Changing a minibinder against a PilT domain protein from Nostocales, one step at a time

The target is a PilT protein domain protein from Nostocales, and the sequence used here may be one domain of it. The surface the binder covers has three neighbouring parts. The first is the exposed edge of a strand, Arg12 to Leu15, with Ser11 and Val10 leading into it. The second is a greasy patch formed by Ile3, Ala6, Pro19, Tyr22, Phe30, Leu33 and Ile37. The third is a more polar side, where Glu94, Arg97, Tyr102 and Asp108 sit close to Leu104 and Val112.

Target sequence: MRISDALVGVSRLFLDTAPVIYFVERHPQFVDLVDPIFELLSTDITPVASGITLSECLVGAMALGLVDLEQAFVDVLQPEQVILVDINAAIAREAARIRVHYKLQLLDALQVAVA

The binder is a 67-residue minibinder. Its strand 1 (residues 3 to 7) lies along the target's strand edge, helix 1 faces the polar side, and helix 2 covers much of the greasy patch.

Starting binder: QDVYVMLALPNLSKYEGLSKKEMREKLIERFEKILEAFIDANGNPSEQAIQAMKLLFEMYLEPFDAQ

Nobody has measured affinity for any of these designs; the structures and the binding outcomes alike are computed predictions. Each step below was made on the reference, meaning the best design up to that point, and was compared with it.

1. On the matter of Asp40→Glu plus Ala41→Lys, predicted binding improved, and both changes were carried forward. Both positions are on helix 1, facing the target's polar side. Asp40 had a salt bridge with the target's Arg97 and a hydrogen bond to its Tyr102, and Glu40 kept both. Ala41 had made only marginal contact with Glu94 and Val112. Lys41 lay against Glu94 and Ala113, and its side chain hydrogen-bonded to the backbone of Ala115. A long, positively charged side chain probably suits a spot beside Glu94, though the two changes were not tested apart.

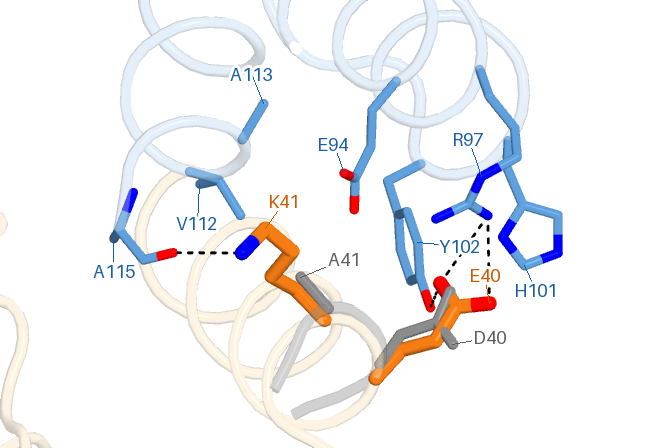
Close-up of Asp40→Glu and Ala41→Lys, with the old side chains in gray, the new ones in orange and target residues, including Glu94, Arg97, Tyr102 and Ala115, in blue. Here and below, any dashes link polar atoms that lie close in one sampled model; the discussion ignores those that don't recur across predictions.

2. Relative to the reference, Asp2→Trp with Leu56→Met made the design a poorer predicted binder of the target, so the reference stayed as it was. Asp2, in the loop before strand 1, had a salt bridge with the target's Arg12 and a hydrogen bond to Ser11. Trp2 made neither and only grazed Val10 and Ser11. Nearby, Val3 lost its backbone hydrogen bonds to Ser11. Met56, on helix 2, still touched Ile3 and also reached Ile37. The likelier problem is the loss of a negative charge opposite Arg12, but the pair was not separated.

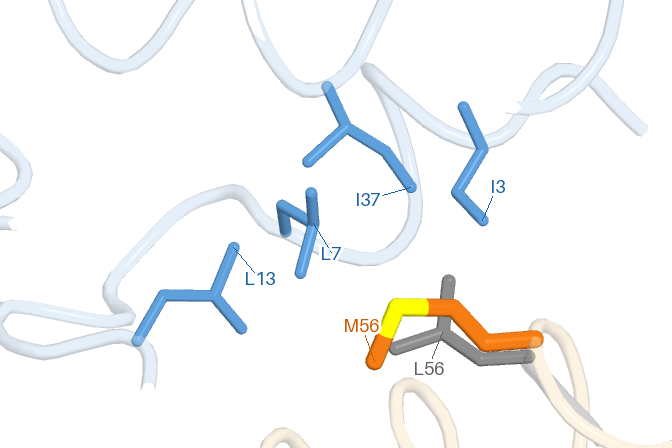
Close-up of Leu56→Met, with the target's Ile3, Leu7, Leu13 and Ile37.

3. Leu7→Arg, Glu36→Ala and Ala52→Gly, when placed in the reference, unfavorably shifted predicted binding to the target, and none was kept. Leu7, at the end of strand 1, had sat against the target's Leu13, Pro19 and Ile37 while its backbone paired with Phe14. Arg7 gave all of that up for a salt bridge with Asp16 and contact with Gln111. Val3 also lost its backbone pairing with Ser11 and Arg12. Ala36 still touched Tyr102, and position 52 made little contact with Ala6 either way. One reading is that the new charge pair did not repay the lost greasy contact.

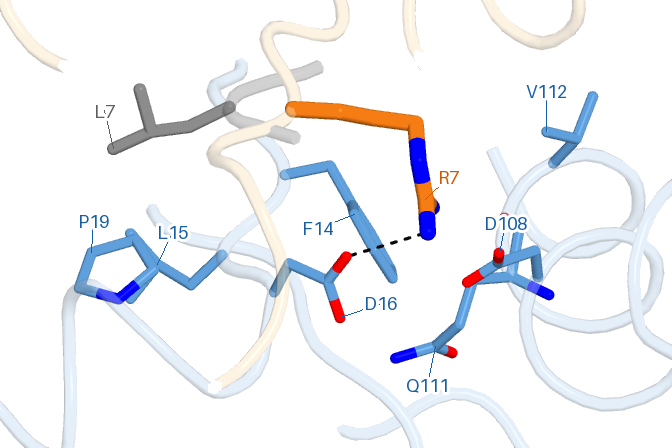
Close-up of Leu7→Arg, with target residues including Phe14, Asp16, Pro19 and Gln111.

4. For Ala37→Arg and Tyr60→His, the predicted affinity flag read down, and by a large margin; the reference was unchanged. Ala37, on helix 1, had rested against the target's Tyr102. Tyr60, on helix 2, had packed among Tyr22, Phe30 and Leu33, with a hydrogen bond to Tyr22. With both changes in place, the model could not position either new side chain reliably, so there are no new contacts to interpret. Arginine is far bulkier than alanine, and crowding at position 37 is a plausible but unproven cause.

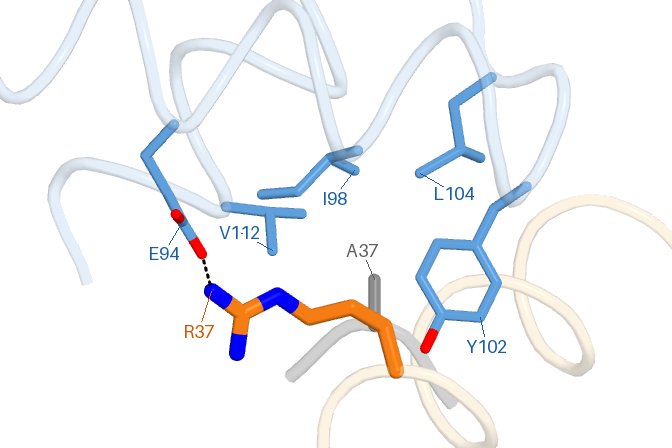
Close-up of Ala37→Arg, with the target's Glu94, Ile98, Tyr102, Leu104 and Val112.

5. On the matter of Leu7→Val and Glu36→Trp, predicted binding was about unaffected, and the reference was retained. Val7 kept its contact with the target's Leu13 and Pro19 but no longer reached Ile37. Its backbone still paired with Phe14 and now with Asp16 as well. Trp36, on helix 1, leaned on Tyr102 just as Glu36 had. Elsewhere, Ile34 lost its contact with Val112 and Leu55 its contact with Ala6. Valine is greasy like leucine, only smaller, which may be why so little changed.

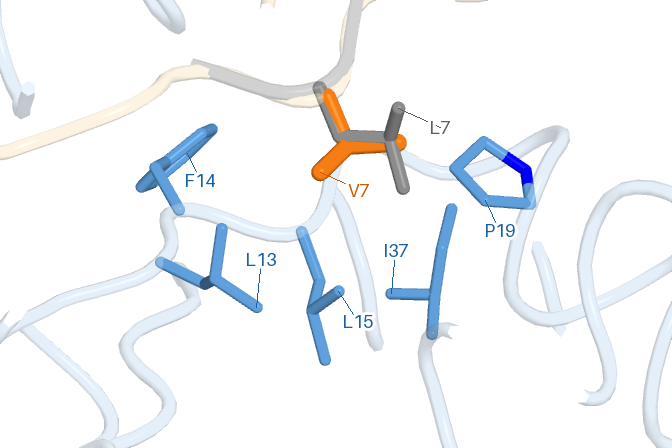
Close-up of Leu7→Val, with the target's Leu13, Phe14, Leu15, Pro19 and Ile37.

6. Relative to the reference, Met6→Arg with Leu56→Tyr made the design a far poorer predicted binder of the target, and neither change was kept. Met6, on strand 1, had packed against the target's Phe14, Gln111 and Val112, whereas Arg6 only skimmed Gln111. Tyr56 kept Ile3 and added Leu33 and Ile37. Other contacts fell away: Asp2 lost its hydrogen bond to Ser11, Pro10 its backbone hydrogen bond to Tyr22, and Arg30 its salt bridge with Asp16. A charged side chain is a poor replacement for a greasy one beside Phe14 and Val112, which may account for part of the drop, though Tyr56 cannot be cleared.

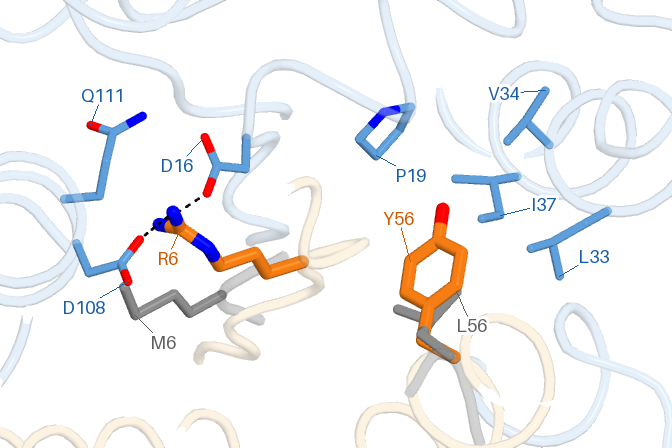
Close-up of Met6→Arg and Leu56→Tyr, with the old binder laid onto the new pose and target residues including Leu33, Ile37 and Gln111.

7. Leu9→Ile, Lys33→Arg and Glu36→Ala, when placed in the reference, left predicted binding to the target about where it was, so the reference stood. Ile9, in the loop after strand 1, kept the target's Pro19 and added Tyr22. Arg33, on helix 1, reproduced the contacts of Lys33: a side-chain hydrogen bond to the backbone of Lys103, and packing on Lys103 and Leu104. Ala36 still touched Tyr102. Tyr60 lost its hydrogen bond to Tyr22. Lysine and arginine carry the same charge, which fits the near-identical contacts at position 33.

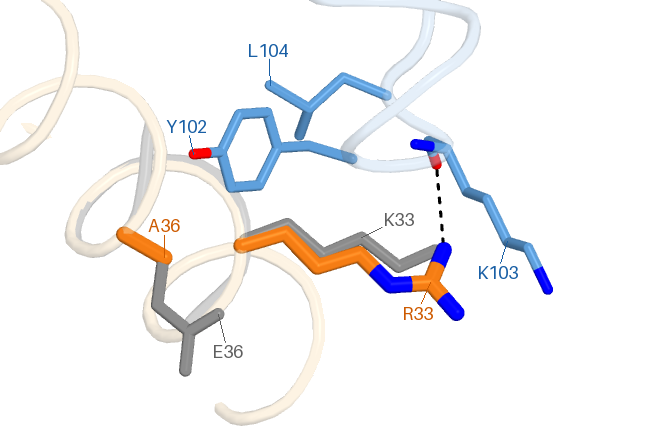
Close-up of Lys33→Arg and Glu36→Ala, with the target's Tyr102, Lys103 and Leu104.

8. For Glu36→Asp and Tyr60→Phe, the predicted affinity flag read up, and both changes joined the reference. Asp36 met the target's Tyr102 as Glu36 had. Phe60 stayed packed among Tyr22, Phe30 and Leu33 but, lacking a hydroxyl, gave up the hydrogen bond to Tyr22. Met59 also lost its contact with Arg2. Nothing was gained on the contact list, so the contacts do not explain the improvement. They show only that the ring's packing survived without the hydroxyl.

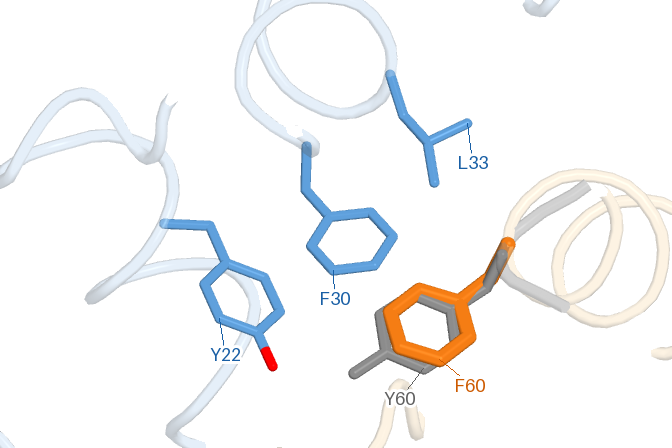
Close-up of Tyr60→Phe, with the target's Tyr22, Phe30 and Leu33.

9. On the matter of Leu7→Ile and Glu40→Pro, predicted binding suffered, and the reference was left alone. Ile7 kept every contact of Leu7, touched the target's Leu15 too, and added backbone pairing with Asp16. Pro40, on helix 1, lost both the salt bridge with Arg97 and the hydrogen bond to Tyr102, and only brushed Tyr102. Proline has no charge to offer Arg97, so position 40 is the more likely source of the loss.

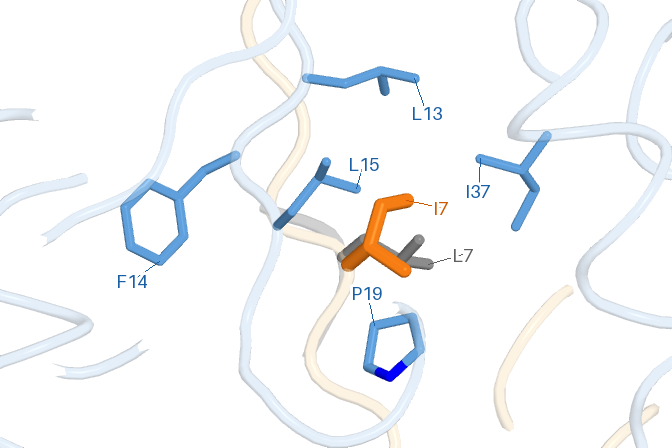
Close-up of Leu7→Ile, with the target's Leu13, Phe14, Leu15, Pro19 and Ile37.

10. Relative to the reference, Ser13→Lys, Leu27→Met and Leu55→Tyr made the design a better predicted binder of the target, and all three were carried forward. Positions 13 (loop) and 27 (helix 1) had no lasting contact with the target before or after. Leu55, on helix 2, had packed on the target's Met1 and Ala6. Tyr55 kept both and added a side-chain hydrogen bond to the backbone of Met1. Tyrosine can be greasy and polar at once, which may suit this spot, but the other two changes could have contributed.

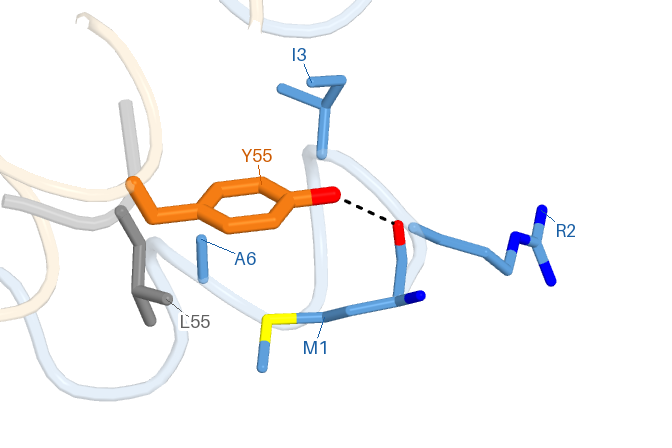
Close-up of Leu55→Tyr, with the target's Met1, Arg2, Ile3 and Ala6.

11. Met23→Gln and Phe57→Ile, when placed in the reference, left predicted binding to the target about where it was, and they were not adopted. Met23 is on helix 1 and Phe57 on helix 2, and neither position held a lasting target contact with the old or the new residue. The one difference at the interface was that Leu56 lost its contact with the target's Ile37. Positions this far from the target would be expected to matter less directly.

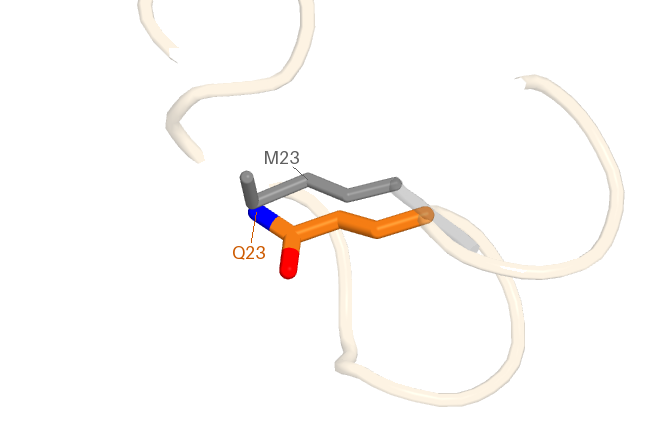
Close-up of Met23→Gln, where no target residue is close enough to be drawn.

12. For Leu9→Ile and Phe64→His, the predicted affinity flag read down, again by a large margin, and the reference stayed put. Ile9 kept the target's Pro19 and added Tyr22, as it had in step 7. Phe64, near the end of helix 2, had packed on Phe30; His64 held no lasting contact. At the other end of the interface, Asp2 and Val3 lost their hydrogen bonds to Ser11. Histidine is more polar than phenylalanine and so probably a weaker partner for Phe30, though the pair was tested only together.

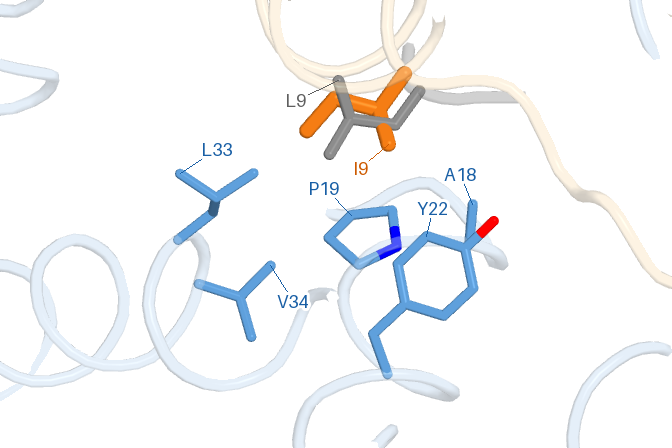
Close-up of Leu9→Ile, with the target's Ala18, Pro19, Tyr22, Leu33 and Val34.

13. On the matter of Asp2→Asn and Leu7→Arg, predicted binding suffered badly, and neither change was kept. Asn2 touched the target's Arg12 but had neither the salt bridge nor the hydrogen bond to Ser11. Arg7 formed salt bridges with Asp16 and Asp108, yet again lost Leu13, Pro19, Ile37 and the backbone pairing with Phe14. Met6 moved onto Leu13, Pro19 and Ile37, and Val3 lost its backbone bonds to Ser11. As in step 3, attraction between opposite charges apparently did not make up for the greasy contact given up.

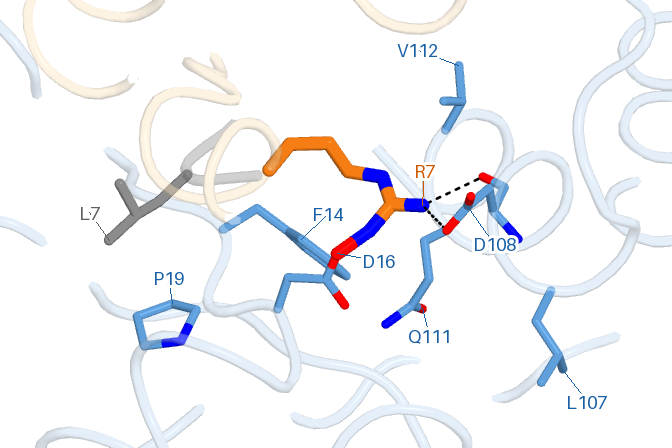
Close-up of Leu7→Arg, with target residues including Phe14, Asp16, Pro19 and Asp108.

14. Relative to the reference, Phe57→Ile with Met59→Lys made the design a better predicted binder of the target, and both changes were carried forward. Ile57 still had no lasting target contact. Met59, on helix 2, had packed on the target's Ile3, while Lys59 made only slight contact with Ile3 and Leu33. The backbone of Leu7 gained pairing with Asp16. Phe57→Ile had been about neutral alongside Met23→Gln, which points mildly towards Lys59, but the contacts do not explain the gain.

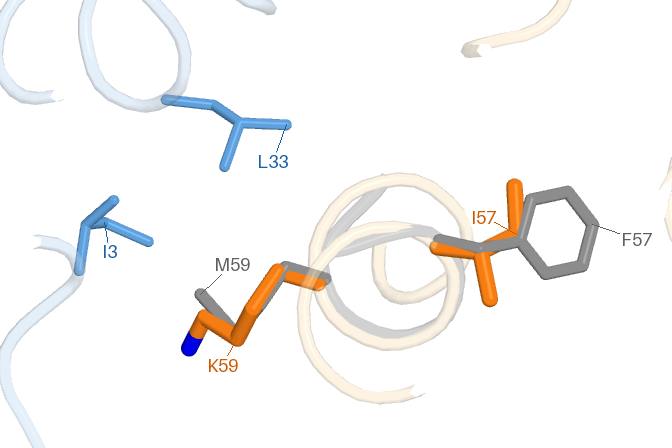
Close-up of Met59→Lys and Phe57→Ile, with the target's Ile3 and Leu33.

15. Val5→Ile and Leu56→Glu, when placed in the reference, unfavorably shifted predicted binding to the target, and the reference held. Ile5, in the middle of strand 1, kept all of Val5's contacts: the target's Val10 and Leu13, and backbone pairing with Arg12 and Phe14. Glu56 still lay against Ile3 and Ile37. A negative charge gains little from two greasy isoleucines, so Glu56 is the more probable culprit.

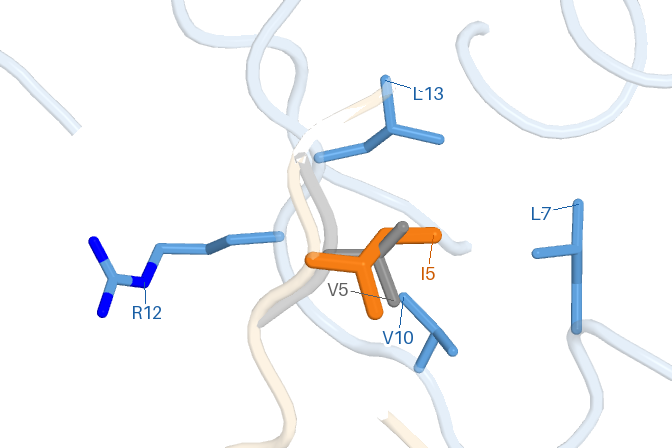
Close-up of Val5→Ile, with the target's Leu7, Val10, Arg12 and Leu13.

16. For Lys33→Arg and Phe60→Tyr, the predicted affinity flag read down by a large margin, and neither was adopted. Arg33 again matched the contacts of Lys33. Tyr60 kept the packing on the target's Tyr22, Phe30 and Leu33 and regained the hydrogen bond to Tyr22. Meanwhile, Leu7 lost its backbone pairing with Asp16, Pro10 its backbone hydrogen bond to Tyr22, and Leu56 its contact with Ile37. Burying a hydroxyl in a greasy pocket can carry a cost, which may apply here, but Arg33 was present too.

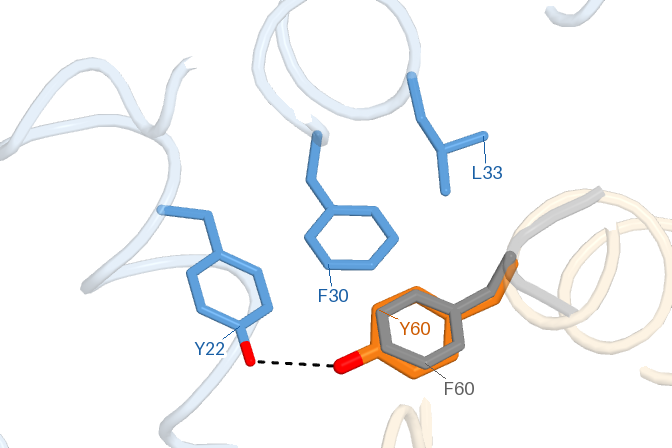
Close-up of Phe60→Tyr, with the target's Tyr22, Phe30 and Leu33.

The best design overall was therefore the reference from step 14, predicted to bind far better than the starting binder. It carries Lys13, Met27, Asp36, Glu40, Lys41, Tyr55, Phe60, Ile57 and Lys59.

Final binder: QDVYVMLALPNLKKYEGLSKKEMREKMIERFEKILDAFIEKNGNPSEQAIQAMKYLIEKFLEPFDAQ

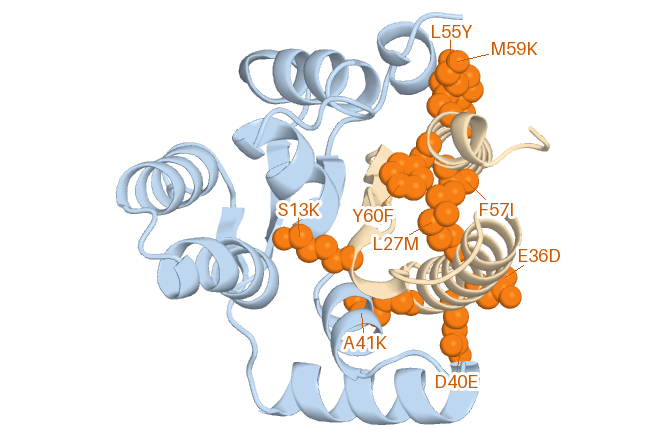
The whole final complex, with the target in pale blue, the binder in pale orange and the side chains that differ from the start shown as orange spheres.

What does this target want from a binder? Along its strand edge, the predictions favor a binder strand that keeps its backbone pairing with Ser11, Arg12 and Phe14. They also favor Asp at position 2, facing Arg12, since Trp and Asn both came in losing combinations. Position 7 should be greasy: Arg appeared in two losing steps, while Val was tolerated and Ile was tested only beside a damaging-looking proline. Met6 also looks worth keeping greasy, although the Arg tried there came with a second change.

On the polar side, the predictions favor an acidic residue at position 40 for Arg97 and Tyr102, and Lys at position 41 near Glu94. Ala37 is best left small, with the caution that its one replacement was paired with another change. Position 36 seems forgiving. Lys33 is the safe choice, because Arg there was neutral in one combination and part of a heavy loss in another.

Over the greasy patch, the predictions favor Leu56 (Met, Tyr and Glu all came in losing pairs), Phe60 over Tyr or His, and Phe64 against Phe30. Tyr55 and Lys59 each arrived in winning combinations, so they are reasonable choices without being proven causes. The main things to avoid are charge in the greasy contacts at positions 6, 7 and 56, and giving up the acidic partners of Arg12 and Arg97.